Client: One residue stands out at this site: a helical glutamate on the target that meets more of the binder than any of its neighbours. The target is a guanylate kinase-like domain-containing protein from Actinomycetota, and the binder is a nanobody. What should a reader have in hand first?
Target sequence: MKLLVIIGPSGSGKSAAMRELQARGRIAVTPSWTTRPRRADESEATVEHRFVDDAEFDRLLNEGFFLQTISLFGHRYGMPPVEQPSGGVIPTIMMRAPRLNLVDEHYPEHVVYQIEAPFEEARARILAAGGIAEDDIRVTGWKEERALGEQLADRVIKATGSGPRLIEIIERALSEDFGSERGSP
Starting nanobody, the first baseline: QVQLVETGGGLVQAGGSLRLSCAASGNSKYIVTMGWFRQAPGKQRELVAAISLIGDTKYADSVKGRFTISRDNTKGSVYLQMNSLKPEDTAVYYCAASDTLSNFENMSYWGRGTQVTVSS

Co-folded model of the target and the binder:
């Protein structure tokens, strides 16, 4: 199995791009489960997370559902083993650069894409989402996360202004690294 | 697993200088923050200085202007230049590192320490 790993600091539009590529049948994103409350700016249909309460998390944990779990700031996160999708669909996860050690340990064949926007654009989007203050980790840790990801990624993809343009750039990279699907260029 | 190895400690006269070095090895490519903590006998371990991957620094008030932290990301090394040393700076100095963003306080990995002794 050759895994696609998407990283990058907040505010790049990467979740929307991944959702669109998944809807097209190009990728299959395995989300992480979390006990963190869903933020007002987060859709229930996010590709990054499935939000559950402690009881459901405990049930899944006790059933052996998760490959690995972590606790951060009083909330739990867990990810099941990634399974190869049928039909040449690219198995995909989204995660933060500091956690890439988990990928190296469990998925020896993988490609890491960092998707990033310019800081000022990303910051504006993060703050405009509501309920997010200047002292939130998505803002205060943004530059560190970008720098770490640039050291670790196989590709750095610059998100510029337009969702369709970002998807076009990602698709070209996918064709080079995973091959074309359905005769795409 | 990350290993941190300190060098450069020793005995120095008050007013003198020392330079501490720490090299990270093993699974060290995920380190975001590196720094130095110290512990004098009978006291709690305290932050001396820390530096992030992007060069942001934090210093204890007691060392500001006298100590300078720097980092070589390609070598995975961190350095502490200690000038104008005082007997109060006598302690075991520990290299520390974290893989957590925006974190200068809660370190994940610790070195074994190097003794710094400042004589009157």
């Amino acid at each position: 199995m050759k895994l696609l790993v998407i990283i990058g600091p907040s505010g790049s539009g990467k979740s929307a791009a991944m959702r669109e590529l998944q809807a097209r049948g190009r990728i299959a994103v395995t989300p992480s489960w979390t006990t963190r409350p869903r933020r007002a700016d987060e859709s229930e249909a996010t590709v990054e997370h499935r939000f559950v309460d402690d009881a459901e998390f405990d049930r899944l944990l006790n059933e052996g559902f998760f490959l690995q779990t972590i606790s951060l700031f009083g909330h739990r996160y867990g990810m099941p083993p990634v399974e190869q999708p049928s039909g040449g669909v690219i198995p995909t996860i989204m995660m933060r650069a500091p956690r890439l050690n988990l990928v190296d340990e469990h998925y020896p064949e993988h490609v890491v894409y960092q998707i990033e926007a310019p800081f000022e654009e990303a910051r504006a989007r993060i703050l405009a989402a509501g309920g997010i203050a200047e002292d939130d980790i998505r803002v205060t840790g943004w530059k560190e996360e970008r720098a770490l990801g640039e050291q670790l990624a196989d590709r750095v993809i610059k998100a510029t202004g337009s969702g369709p343009r970002l998807i076009e750039i990602i698709e070209r990279a996918l064709s080079e690294d995973f091959g074309s699907e359905r005769g795409s260029p | 697993q990350v290993q941190l190895v300190e060098t450069g400690g020793g005995l120095v006269q008050a007013g003198g200088s020392l330079r501490l070095s720490c090299a990270a090895s093993g699974n060290s490519k995920y380190i975001v923050t590196m720094g130095w903590f110290r512990q004098a006998p009978g006291k709690q371990r305290e932050l001396v200085a820390a530096i992030s991957l992007i060069g942001d620094t934090k210093y204890a008030d007691s060392v500001k202007g006298r100590f300078t932290i720097s980092r070589d990301n390609t070598k995975g090394s961190v350095y502490l230049q200690m000038n104008s040393l005082k007997p109060e700076d006598t302690a075991v100095y520990y290299c520390a590192a974290s893989d957590t963003l925006s974190n200068f306080e809660n370190m994940s990995y610790w070195g074994r320490g190097t003794q710094v002794t400042v004589s009157s």

Consultant: That glutamate is the target's Glu144. Every structure and every binding outcome here is a computer prediction, not a measurement. Numbering simply runs along each chain. In the starting model, the binder's Val32, Ser52, Ile54 and Leu101 pack against Glu144, while its Asp56 sits close by with the same negative charge. Around this lie an oily patch (the target's Ala147, Leu148 and Leu152) and a second acid, Asp104. The binder's Lys29 and Tyr30, both in CDR1, reach Asp104.

Client: The first trial is N27T/Y30V/V32G/S102G, three CDR1 substitutions and one in CDR3. How does it fare?

Consultant: It underperforms the baseline by a wide margin in silico, and the baseline stays. Tyr30 had packed on the target's Leu100, Asn101 and Leu152 and hydrogen-bonded to Asp104; Val32 had packed on Glu144; Ser102 had bonded to the backbone of Thr140 and Gly141. Asn27 made only slight contact. The variant has no reliable modelled pose. Valine lacks tyrosine's ring and hydroxyl, which may matter, but the four substitutions can't be separated.

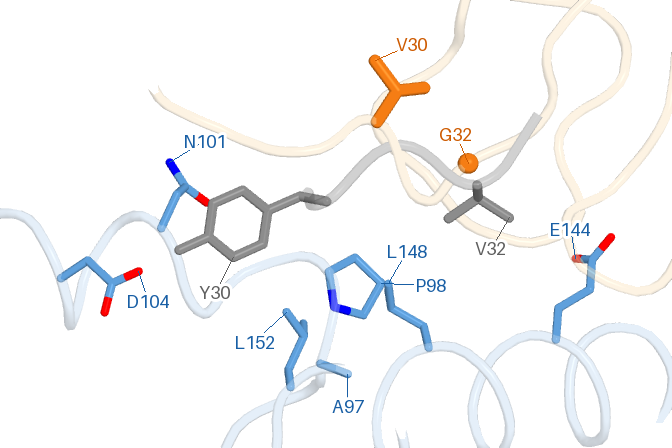
Binder substitutions Y30V and V32G near the target's Asn101, Asp104, Glu144 and Leu152; old side chains are gray, new ones orange, target residues blue. Throughout, dashed lines are the polar contacts of just the one model drawn; only those that persist from model to model count as bonds in the text.

Client: Next, K29R alone, in CDR1. What does swapping one positive side chain for another do?

Consultant: The modelled interaction holds level, so Lys29 stays in the baseline. Lysine forms a salt bridge with the target's Asp104 and packs on Leu152, and arginine does both as well. The shared positive charge probably explains the tie.

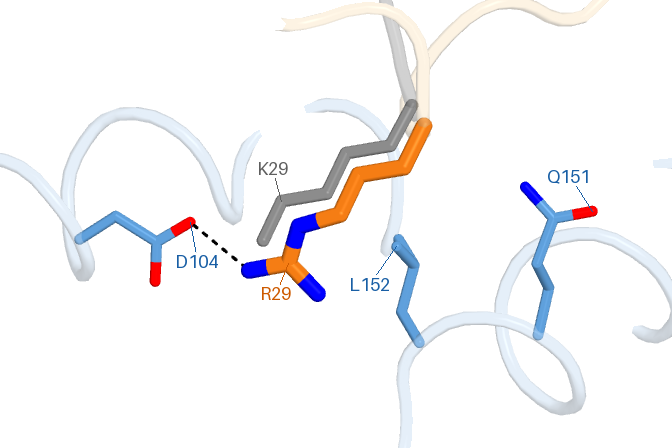
Binder substitution K29R beside the target's Asp104, Gln151 and Leu152.

Client: Then Y30N/L53V, one substitution in CDR1 and one in CDR2?

Consultant: The modelled interaction gets much weaker, and neither is kept. Tyr30 had its packing and its bond to Asp104; Leu53 had packed on the target's Ala147, Leu148 and Gln151. With both changed, the model no longer settles on a trustworthy pose. Asparagine is small and polar where an aromatic ring had been, a plausible cause, though L53V may share the blame.

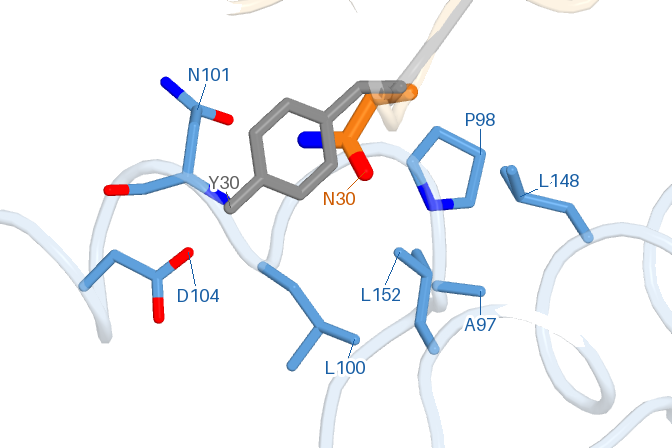
Binder substitution Y30N, laid onto the baseline's pose, with the target's Leu100, Asn101, Asp104 and Leu152.

Client: The following trial is K29P/Y30F/I31P/S52V. Phenylalanine at least keeps the ring. What happens?

Consultant: This one also underperforms heavily in silico, leaving the baseline unchanged. Lys29 had paired with Asp104, Tyr30 had packed and bonded as before, Ser52 had packed on Glu144, and Ile31 had only grazed Leu148. No dependable pose remains. Two prolines probably stiffen CDR1, but the trial can't say whether they, the lost tyrosine hydroxyl or S52V did the damage.

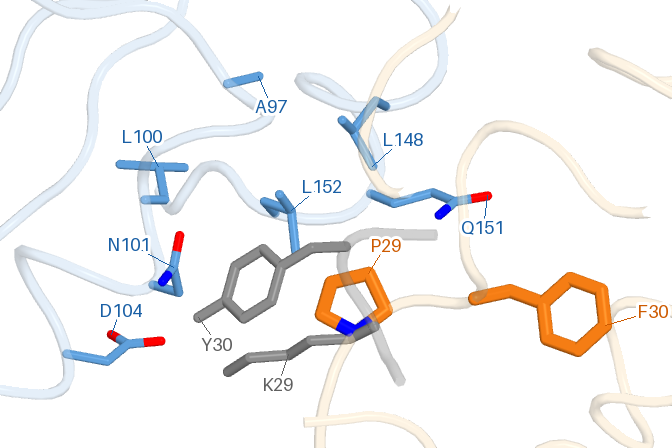
Binder substitutions K29P and Y30F, laid onto the baseline's pose, with the target's Asn101, Asp104, Gln151 and Leu152.

Client: L53I comes alone, in CDR2. Can so small a change in shape register?

Consultant: It outperforms the baseline in silico, and Ile53 is carried forward. Leucine packed on the target's Ala147, Leu148 and Gln151; isoleucine keeps all three and adds Glu144. Elsewhere, the binder's Ser102 gains a hydrogen bond to Thr140. The two side chains are equally oily and equal in size, so the branched shape of isoleucine presumably suits this patch better.

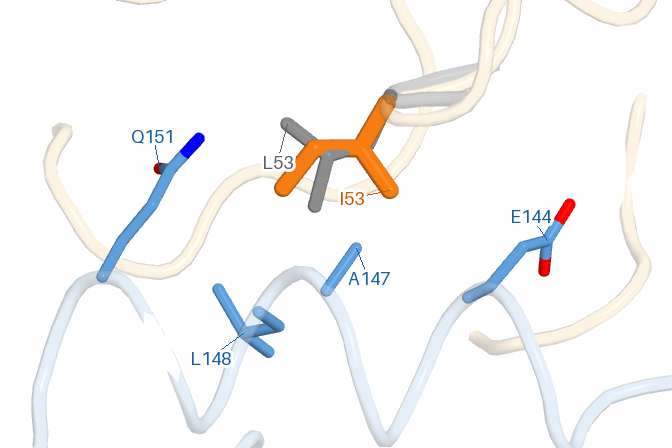
Binder substitution L53I against the target's Glu144, Ala147, Leu148 and Gln151.

Client: On that new baseline comes Y30T/I53L/I54N/D99M, which also returns position 53 to leucine. Where does it land?

Consultant: Far behind the baseline, with no convincing pose in the model; nothing is kept. Before the change, Tyr30 held its usual contacts, Ile53 covered the oily patch, Ile54 packed on the target's Lys143 and Glu144, and Asp99, in CDR3, lightly touched Pro98 and Arg99. Threonine is much smaller than tyrosine and has no ring, a possible factor, but the substitutions are inseparable here.

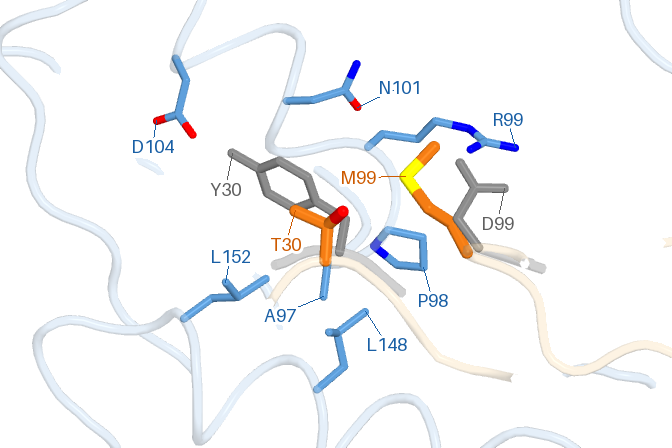
Binder substitutions Y30T and D99M, laid onto the baseline's pose, with the target's Pro98, Arg99, Asn101 and Asp104.

Client: V32Y puts a large aromatic side chain in CDR1, facing Glu144. Does the site accept it?

Consultant: It doesn't appear to: the modelled interaction gets much weaker, and Val32 stays. Valine packs on Glu144, whereas the tyrosine variant gives no pose worth trusting. As the only substitution, it carries the result by itself. The likeliest reason is size, since tyrosine is far bulkier than valine.

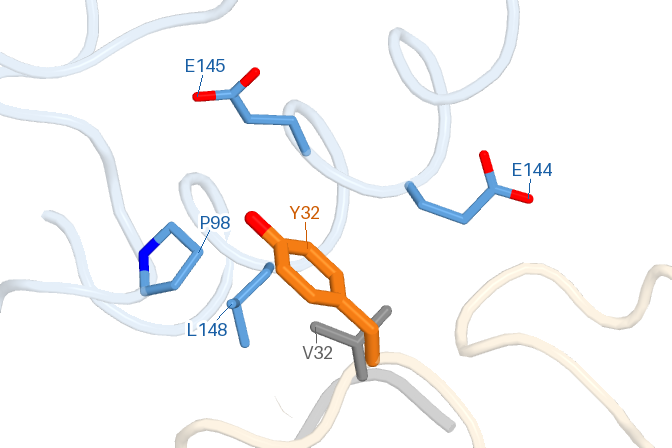
Binder substitution V32Y near the target's Pro98, Glu144, Glu145 and Leu148.

Client: K29R returns, this time with D56E in CDR2. Does the pair shift anything?

Consultant: There is no real change in silico, and neither is carried forward. Arg29 again matches lysine's salt bridge with Asp104 and its packing on Leu152. Asp56 had no steady contact in this baseline; Glu56 sits near the target's Glu144, like charge facing like. Ser102 loses its bond to Thr140. Glutamate keeps the negative charge, so it offers Glu144 nothing attractive.

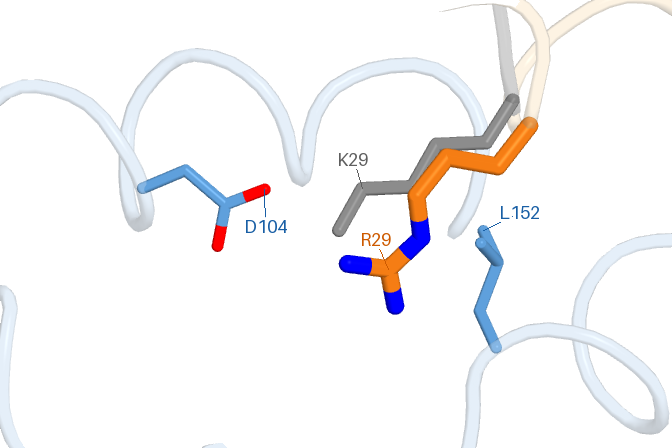
Binder substitution K29R with the target's Asp104 and Leu152.

Client: Now K29R/V32I/I54A/S102G, spread over all three CDRs. What is the verdict?

Consultant: The set outperforms the baseline in silico, and all four are carried forward. Arg29 keeps lysine's contacts. Ile32 holds Glu144 and adds Leu148, while Ala54 still packs on Lys143 and Glu144. Gly102 loses the contacts with Thr140 but keeps its backbone bond to Glu144, and Tyr30 gains a bond to the backbone of Asn101. Isoleucine's extra bulk over valine may help it reach Leu148, but the gain belongs to the set.

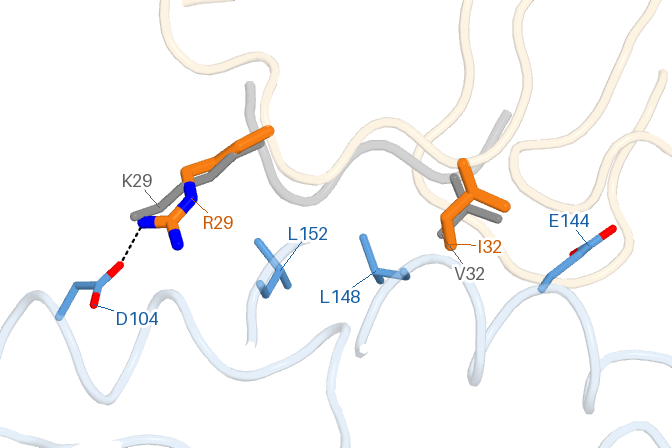
Binder substitutions K29R and V32I with the target's Asp104, Glu144, Leu148 and Leu152.

Client: L101P changes a single CDR3 residue. How does proline compare with leucine there?

Consultant: It underperforms by a wide margin in silico, so Leu101 stays. Leucine packs on the target's Pro98, Ile137, Glu144 and Glu145. Proline only skims Ile137, Gly141 and Glu144, and the binder's Asp56 ends up near Glu144 with matching charge. Proline's smaller, rigid side chain probably can't cover the same surface.

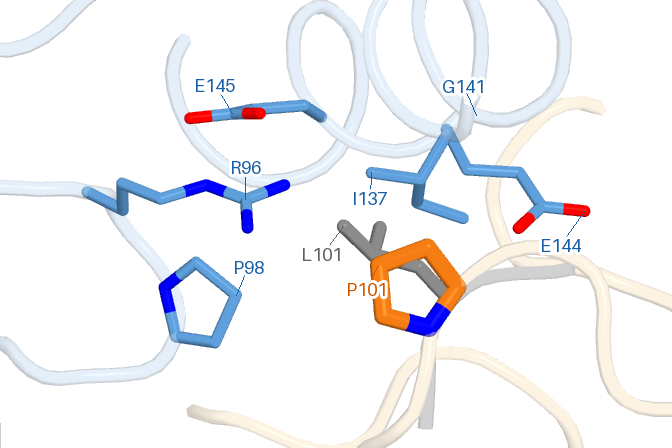
Binder substitution L101P near the target's Pro98, Ile137, Glu144 and Glu145.

Client: D56R/D99L removes two negative charges, one in CDR2 and one in CDR3. What follows?

Consultant: The modelled interaction gets stronger, and both become part of the baseline. Neither aspartate had a steady contact. Arg56 now forms a salt bridge with Glu144 and a hydrogen bond to the backbone of Thr140, while Leu99 merely brushes Pro98. Ser52 gains a bond to Glu144, and Gly102 loses its own. Opposite charges make Arg56 the likelier contributor, though the trial doesn't isolate it.

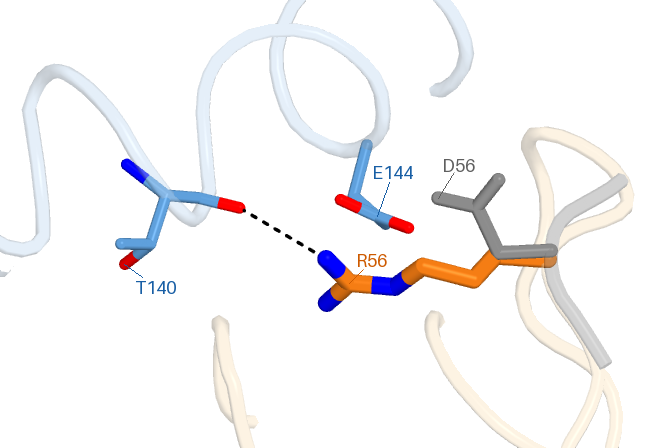
Binder substitution D56R with the target's Thr140 and Glu144.

Client: I53D/L99F follows, an acid in CDR2 and an aromatic ring in CDR3. What is the result?

Consultant: A steep drop in silico, with the pose no longer reliable; the baseline stands. Ile53 had packed on Glu144, Ala147 and Leu148, and Leu99 had made only a light touch on Pro98. Aspartate brings a negative charge to an oily patch beside Glu144, a probable cause, though L99F can't be cleared.

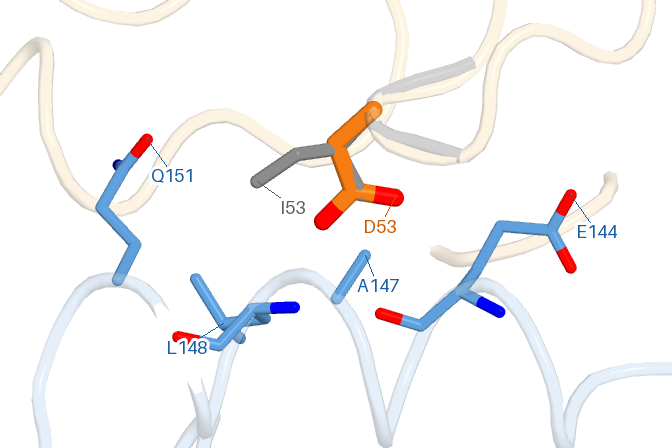
Binder substitution I53D, laid onto the baseline's pose, with the target's Glu144, Ala147, Leu148 and Gln151.

Client: S52N swaps one small polar residue for a somewhat larger one in CDR2. Is that tolerated?

Consultant: Not in the prediction: it underperforms badly, and Ser52 stays. Oddly, Asn52 keeps both the hydrogen bond to Glu144 and the packing on it. The losses are at neighbours: Ile32 no longer packs on Glu144, and Arg56 drops its bond to the backbone of Thr140. Asparagine's extra size may disturb them, but the contacts only partly account for so large a fall.

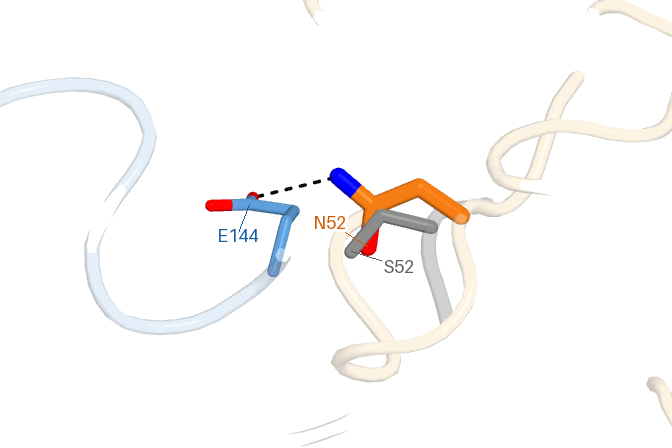
Binder substitution S52N beside the target's Glu144.

Client: I32L is another swap between oily side chains of equal size, now in CDR1. Does it matter?

Consultant: It matters a great deal in silico: the variant falls far below the baseline, and Ile32 is retained. Leu32 packs on the same Glu144 and Leu148, and the one listed loss is Leu101's packing on Pro98. Side-chain shape may be involved, but the contacts don't really explain the size of the drop.

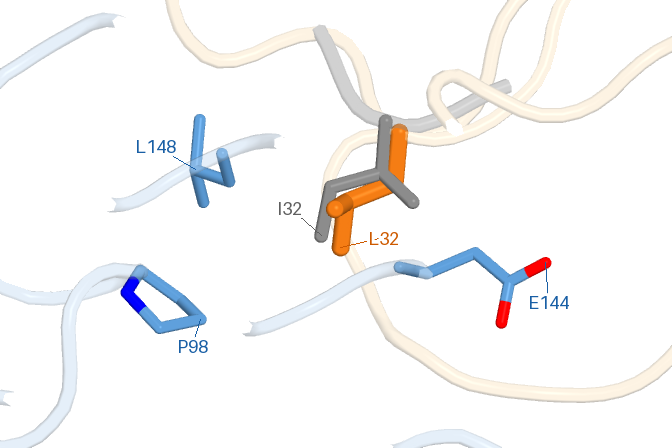
Binder substitution I32L with the target's Pro98, Glu144 and Leu148.

Client: Y30W/I32G pairs a larger aromatic with the loss of a side chain, both in CDR1. How does it do?

Consultant: It greatly underperforms in silico, without a credible pose, and neither is kept. Tyr30 had packed on Leu100, Asn101 and Leu152 and bonded to Asp104 and the backbone of Asn101; Ile32 had packed on Glu144 and Leu148. Glycine has no side chain to pack with, which could suffice, but Y30W may contribute too.

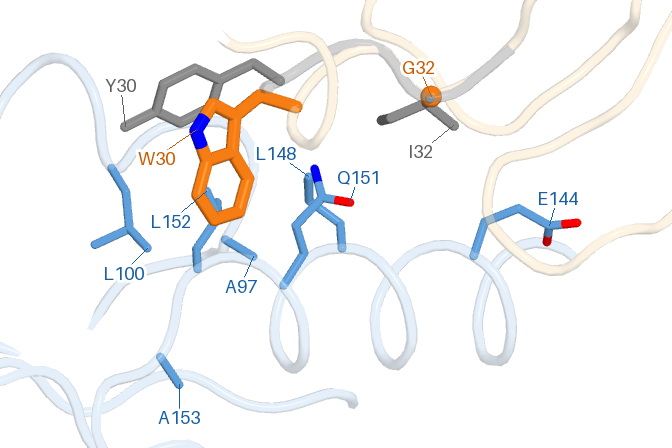
Binder substitutions Y30W and I32G, laid onto the baseline's pose, with the target's Leu100, Glu144, Leu148 and Leu152.

Client: That completes the trials. Which design ends up best overall?

Consultant: The baseline set by D56R/D99L. It carries K29R, V32I, L53I, I54A, D56R, D99L and S102G, and is predicted to be far better than the start, with a confident modelled interface. One shift is notable: Arg29 now bonds to Gln151 through its backbone and packs on Leu152, and its salt bridge with Asp104 is no longer listed.
Best design: QVQLVETGGGLVQAGGSLRLSCAASGNSRYIITMGWFRQAPGKQRELVAAISIAGRTKYADSVKGRFTISRDNTKGSVYLQMNSLKPEDTAVYYCAASLTLGNFENMSYWGRGTQVTVSS

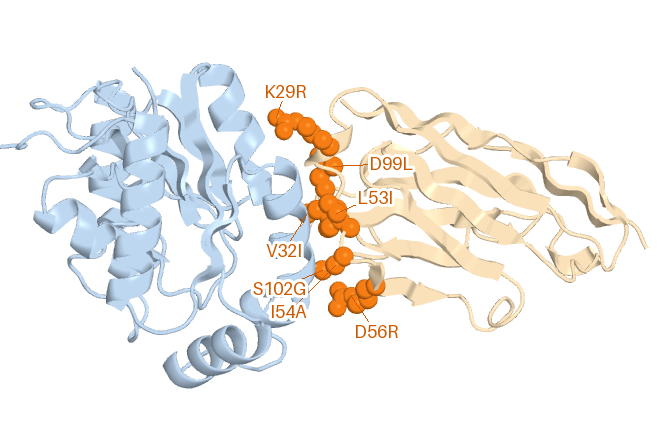
The whole final complex, target pale blue and binder pale orange, with side chains that differ from the start as orange spheres.

Client: What, then, does this target want from a binder?

Consultant: The predictions favor a positive charge facing Glu144, as with Arg56, and no acid there. They favor compact, branched oily residues at 32 and 53: isoleucine at both, with tyrosine and leucine clearly disfavored at 32. Leucine suits 101, where proline fails, and serine suits 52, where even asparagine is costly. Tyrosine at 30 looks important, since every trial replacing it falls far behind, but each also changed something else. Position 29 accepts lysine or arginine equally; proline there appears only in a failed combination. Alanine at 54 and glycine at 102 are acceptable in the best design, their separate effects unknown, and Leu99 adds little visible contact. Above all, keep the oily patch around Ala147 and Leu148 covered, and avoid bulk, acids or proline where these side chains meet the helices.